# Shaping a minibinder against a DUF3806 protein

A lysine near the end of a helix stood out on the target, a DUF3806 domain-containing protein from Xanthomonadaceae. The starting 67-residue minibinder surrounded it and also covered neighboring aromatic and acidic patches. All structures and outcomes here were computed, and remain plausible predictions untested by experiment.

Target sequence: MAENFTEDRRIQEIAEAYSMDAIDFARDHFKLELDWRDGSVAHIETMLSVFHDQLAKAEPSDEQIFGFAKMFGSYVGEVFRRNHGATWGLVKLGGESFPGLQASDSSGLFCPWERTRRRILNGSQDNVWDYYQALVTRDGGNGAAPTSITPMMQKKSWWDRLRGV

Starting binder: MTEEEISFFEILSIFFDGDALKEFLKLIKELKKAGEEEEEIILEKLREILKKHPGSLSFRARLFLEQ

A model of the two together, with the target as the first chain:
């Protein structure tokens, strides 16, 4: 039977592009080097903590927040894929599909775009470096899901949000 | 305002170009000089520009997706 995961090479190409944007962003705005090693995910967490702390004053739009989430989450997913093995695709959760990965060794599913979005919105309870370390220890997390399931009539798919700006 | 708070608005300017960017940077310059009463007025103007221009953060990925 089909798994709750469908491989999609187009998502990998997008994630690779976002990862390059994340590297440029970290260098240009934070003087941080993202070097594709596991430890660099701690730098992602540092940047996400700044974004969280500034939300109330700056009030960026949901689209702007999602843009950062895709950029940072793509880098996190790519670090895992490159160092530990995974495949990008669509992860099915609660009747919806989300861009994410399946770990090669454990077949575990995880959604780093959604995790980084939650980190920005909710704060340190959704720490991304802790999450990443747990994924590595288990060879991929299982059931990394969105914080909530919203009504279908009022939700856009993650694909629609990716294409829309 | 702290230097970190002002720096964060400079980071957010990456969503804009053209006249919107010029206005946004001008407001940031004014914010650096502002007294406490002026700060909130300027912050609201910055927030309005952010809302009007949700934009695309990721230039490489956006160009790829739109092909």
């Amino acid at each position: 039977m089909a798994e709750n995961f469908t491989e999609d090479r187009r998502i990998q190409e997008i994630a690779e592009a976002y990862s390059m944007d994340a590297i440029d962003f970290a260098r240009d705005h934070f003087k941080l080097e993202l070097d594709w090693r596991d430890g660099s995910v701690a730098h992602i967490e540092t940047m996400l903590s700044v974004f969280h702390d500034q939300l109330a004053k700056a009030e960026p739009s949901d689209e702007q927040i999602f843009g950062f989430a895709k950029m940072f989450g793509s880098y996190v997913g790519e670090v895992f894929r490159r160092n530990h093995g995974a495949t990008w695709g669509l992860v099915k959760l609660g009747g919806e599909s989300f861009p994410g990965l399946q770990a090669s060794d454990s077949s575990g599913l995880f959604c780093p775009w959604e995790r980084t979005r939650r980190r920005i919105l909710n704060g340190s309870q959704d720490n991304v470096w802790d999450y990443y370390q747990a994924l590595v220890t288990r060879d991929g997390g299982n059931g990394a899901a969105p914080t909530s399931i919203t009504p279908m009539m009022q939700k856009k798919s993650w694909w629609d949000r990716l294409r829309g700006v | 305002m702290t230097e970190e708070e002002i720096s964060f608005f400079e980071i957010l300017s990456i969503f804009f170009d053209g006249d919107a960017l010029k206005e946004f940077l001008k407001l940031i310059k004014e914010l650096k000089k502002a007294g406490e009463e002026e700060e909130e007025i300027i912050l609201e103007k910055l927030r309005e520009i952010l809302k009007k221009h949700p934009g695309s953060l990721s230039f490489r990925a956006r160009l790829f997706l739109e092909q």

Each mutant was compared with the parent, the best design up to that point. Substitutions always refer to the binder.

## 1. A61V

Ala61, in the binder's fourth helix, rested against target Tyr18. With valine, the modelled interaction got weaker. No reliable pose emerged, so the contacts offered no explanation.

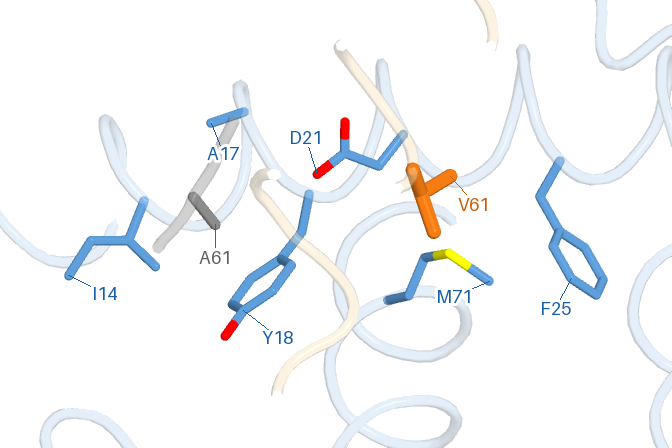
A61V laid onto the parent's pose near target Ala17 and Tyr18, with the old side chain gray, the new one orange and target residues blue. Here and below, any dashes link polar atoms that lie close in one sampled model; the description keeps to bonds found in a majority of the models.

## 2. E4L/F9Y

In the first helix, Glu4 grazed target Gln54, while Phe9 lay against target Lys57 and Ala58. The calculation disfavored the pair. Its placement was uncertain; tyrosine's hydroxyl may have suited a nonpolar contact poorly.

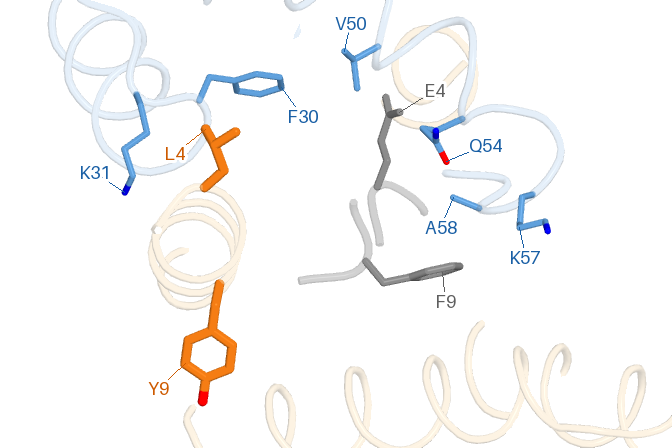
E4L/F9Y laid onto the parent's pose near target Gln54, Lys57 and Ala58.

## 3. R47W/F64L

Arg47, in the third helix, formed a salt bridge with target Glu59 and a hydrogen bond to the target's Lys57 backbone. Phe64 touched target Glu13 and Ile14. The modelled interaction weakened, leaving no dependable pose. Tryptophan could not have supplied the salt bridge, a plausible cost.

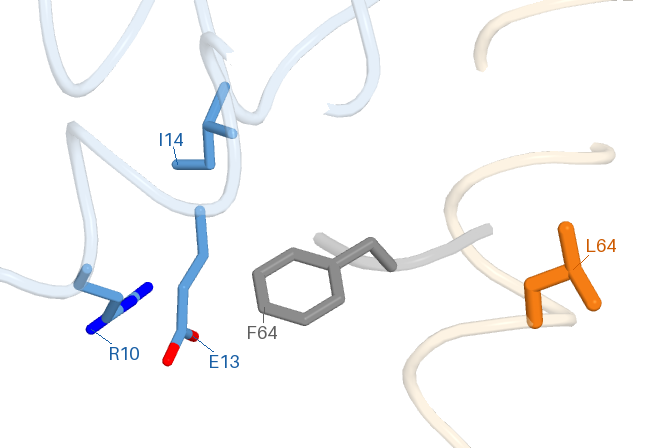
F64L laid onto the parent's pose near target Glu13 and Ile14.

## 4. R47W/H53Q

The same replacement of Arg47 accompanied a substitution at loop residue His53, whose backbone hydrogen-bonded to target Gln64. This mutant was also disfavored by the calculation and could not be placed reliably. The missing positive charge was again a suspect, though never tested alone.

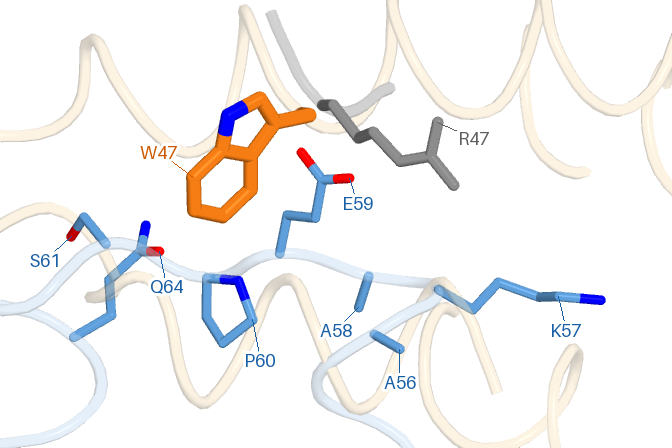
R47W laid onto the parent's pose near target Lys57 and Glu59.

## 5. E5P/L65Q

Glu5 formed a salt bridge with target Lys57, and Leu65 nestled against target Ile14 and Leu162. The modelled interaction got weaker, with no clear pose. Proline may have disturbed the first helix, or glutamine may have been too polar for its aliphatic neighbors.

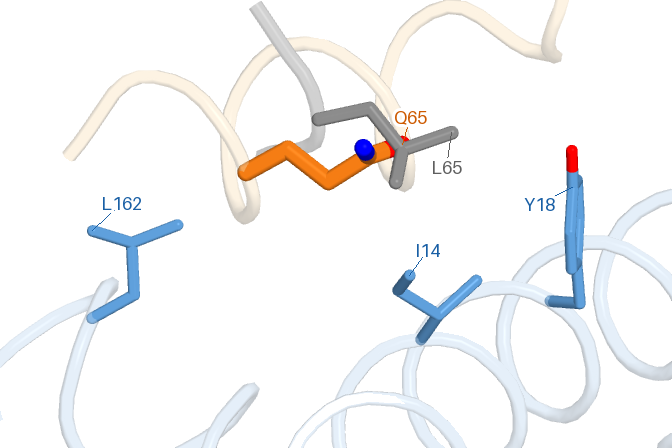
L65Q beside target Ile14, Tyr18 and Leu162.

## 6. F9Y/F64N

Phe9 contacted target Lys57 and Ala58, and Phe64 contacted target Glu13 and Ile14. The calculation disfavored replacing them together. The pose was unresolved, but both substitutions added polarity where nonpolar packing may have mattered.

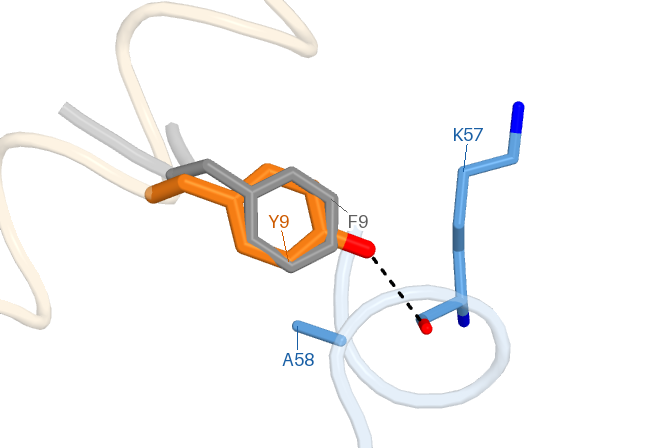
F9Y beside target Lys57 and Ala58.

## 7. L50R/R60P

Leu50 hydrogen-bonded through its backbone to target Gln64. Arg60 lay along target Ala17 and Met20 and formed salt bridges with target Asp21 and Asp24. A weaker modelled interaction followed, without a trustworthy pose. Proline removed the charge facing those aspartates and may have strained the fourth helix, although Arg50 could also have contributed.

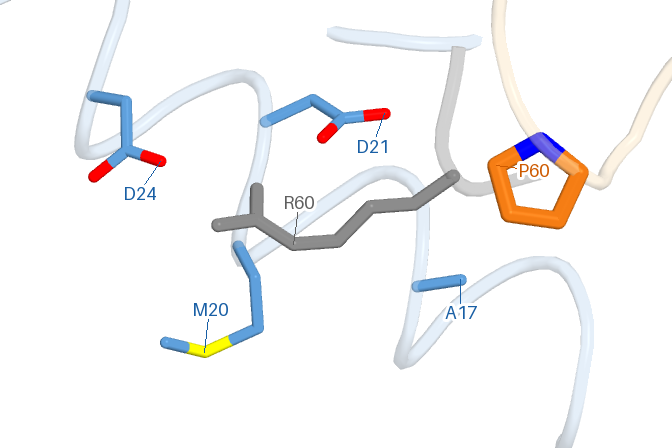
R60P beside target Met20, Asp21 and Asp24.

## 8. E5K/F9Y

Glu5 and Phe9 both touched target Lys57, the glutamate through a salt bridge. This combination was disfavored by the calculation and found no convincing placement. Lys5 may have repelled the target lysine, but every mutant containing F9Y had lost ground, so the blame remained shared.

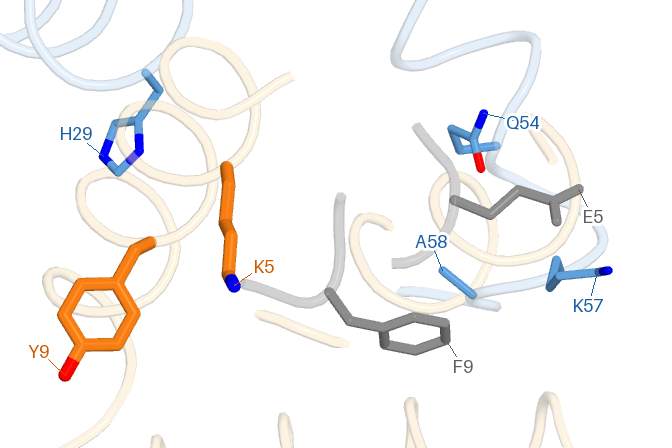
E5K/F9Y laid onto the parent's pose near target Lys57 and Ala58.

## 9. S7W

Ser7, in the first helix, had no lasting contact with the target. Tryptophan made the modelled interaction stronger, and this mutant became the parent. The new ring met target Phe30, Trp158, Trp159 and Leu162, while binder Phe64 lost contact with target Ile14. The large indole probably buried hydrophobic surface that serine could not reach.

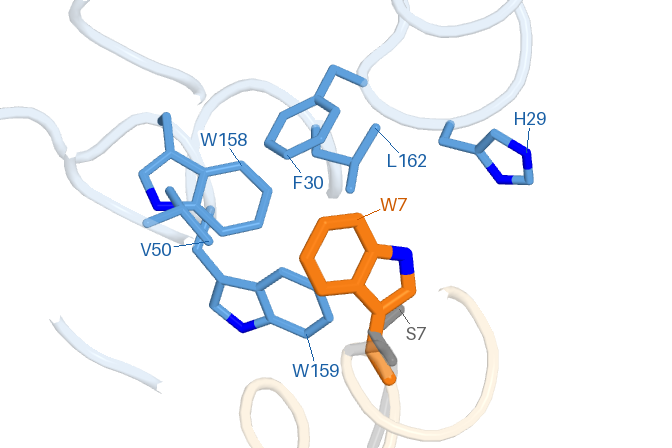
S7W among target Phe30, Trp158, Trp159 and Leu162.

## 10. E5Y/L57I

In this parent, Glu5 leaned on target Lys57, and the binder's loop residue Leu57 had no consistent target contact. The modelled interaction weakened and the pose became uncertain. Losing an acid near the lysine, or reshaping the loop with a β-branched residue, might have been responsible.

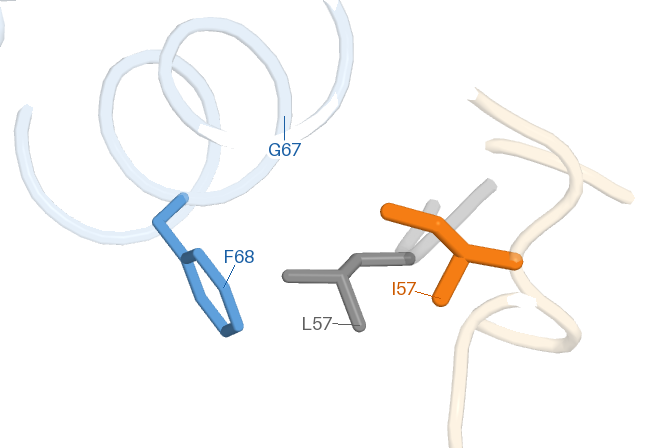
L57I near target Gly67 and Phe68.

## 11. L50Q/A61V

Leu50 touched target Gln64 and hydrogen-bonded to it through the backbone; Ala61 rested on target Ala17 and Tyr18. The modelled interaction got much stronger, and both substitutions were carried forward.

Gln50 hydrogen-bonded to the backbone of target Ala58 and Glu59 while still touching Gln64, and Val61 sat against target Tyr18. Binder Ile11 gained target Phe68, and binder Leu12 gained target Pro60 and a backbone hydrogen bond to Gln64. The binder's Phe9, Phe15 and His53 let go of target Lys57, Phe68 and Gln64, respectively.

Since A61V alone had been disfavored in an earlier parent, the likelier source of the gain was glutamine, whose amide can satisfy exposed backbone groups. Valine may nevertheless have helped in this new setting.

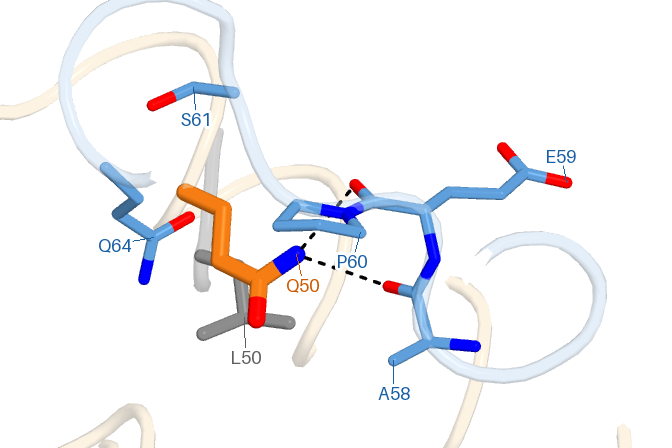
L50Q beside target Ala58, Glu59 and Gln64.

## 12. K51R/F64V

Lys51 made no persistent target contact, and Phe64 now only brushed target Glu13. The calculation favored this mutant, which became the parent. Arg51 grazed target Glu59, while Val64 packed against target Glu13 and formed a backbone hydrogen bond to target Arg10. Binder Leu65 gained a similar bond and contact with target Ile14; Arg60 lost its hydrogen bond to target Met20 and its packing on Asp21.

A smaller side chain may have let the helix end settle closer. However, leucine and asparagine at position 64 had appeared in disfavored pairs, and valine's contribution was never isolated.

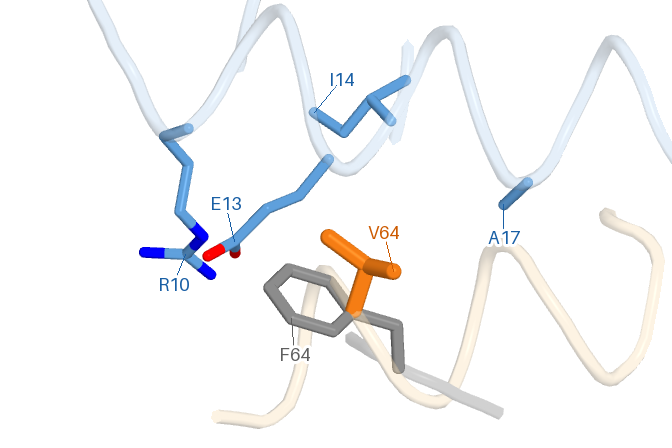
F64V beside target Arg10, Glu13 and Ile14.

## 13. L63K

Leu63, in the fourth helix, made no sustained contact with the target. The modelled interaction was essentially unchanged, and the parent stayed. Lysine also remained out of contact, suggesting a tolerant position outside the interface.

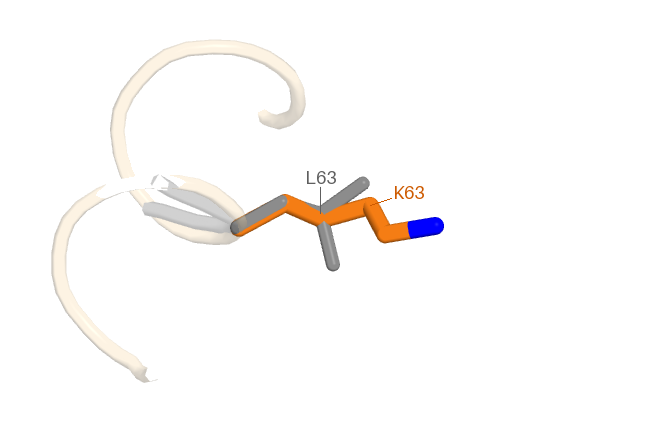
L63K, with no target residue close enough to draw.

## 14. R47K/G55V

Arg47 still held target Glu59 and the Lys57 backbone, whereas loop residue Gly55 had no regular partner. The modelled interaction got stronger, and both substitutions were kept. Lys47 preserved the salt bridge and hydrogen bond, and Val55 added packing against target Glu63 and Gln64, although binder Leu65 lost its bond to target Arg10. The added packing was a plausible cause, but the substitutions were not tested separately.

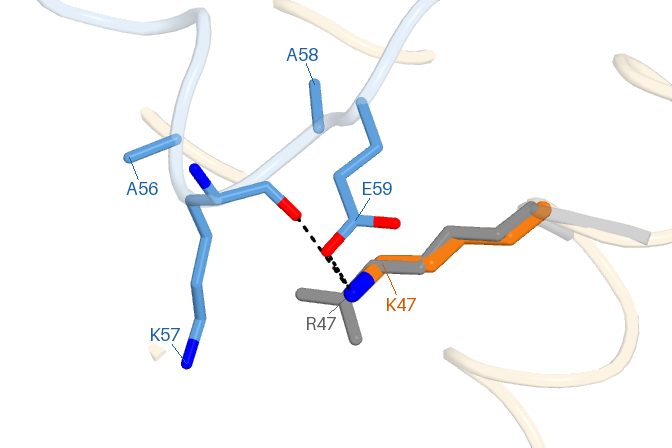
R47K beside target Lys57 and Glu59.

## 15. K22E/H53Y

Lys22, in the second helix, lacked a stable target contact, and His53 only skimmed target Glu63. The calculation showed no clear preference, so the parent was retained. Glu22 stayed clear and Tyr53 skimmed the same glutamate, which suggested both were peripheral. Binder Lys47 lost its hydrogen bond to the target backbone without an evident net cost.

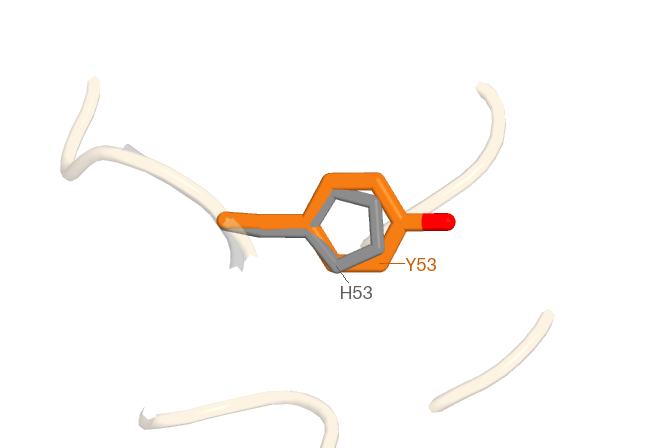
H53Y, with no target residue close enough to draw.

## 16. E10A/I28V

Neither Glu10 in the first helix nor Ile28 in the second touched the target consistently. The modelled interaction got much weaker, and no credible pose remained. Interface contacts did not explain this; the shorter side chains may have undermined the binder's own fold.

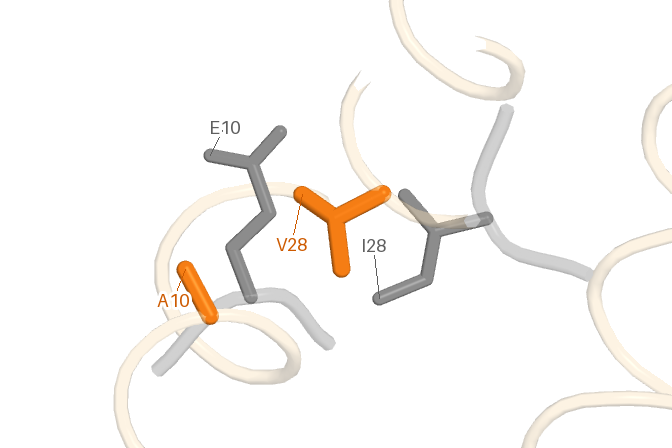
E10A/I28V, with no target residue close enough to draw.

## The resulting design

Mutant 14 was the best overall, carrying S7W/R47K/L50Q/K51R/G55V/A61V/F64V. It had a confidently predicted interface and a much stronger modelled interaction than the starting binder.

Final binder: MTEEEIWFFEILSIFFDGDALKEFLKLIKELKKAGEEEEEIILEKLKEIQRKHPVSLSFRVRLVLEQ

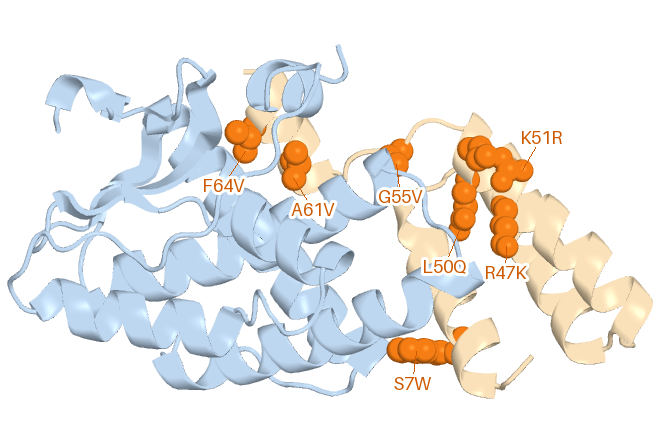
The final complex, with the target pale blue, the binder pale orange and side chains that differ from the start shown as orange spheres.

## What the predictions favored

The predictions favored a hydrophobic face on the binder's first helix. Trp7 ended up against target Phe30 and Val50, while Phe8, Phe9, Ile11, Leu12, Ile14 and Phe15 together covered target Phe25, Phe51, Ala58 and Phe68. Aliphatic binder residues at 55, 61, 64 and 65 extended the packing to target Gln64, Tyr18 and Ile14.

Around these, the favored design matched polar groups: Glu5 beside target Lys57, a positive charge at 47 for target Glu59, Gln50 for the target's Ala58–Glu59 backbone, and Arg60 for target Asp21 and Asp24.

The evidence on what to avoid came mostly from paired substitutions. It argued against removing those charges, placing proline in the contacting helices, adding polarity at 9 or 65, and shortening Glu10 and Ile28 together, even though neither held the target directly.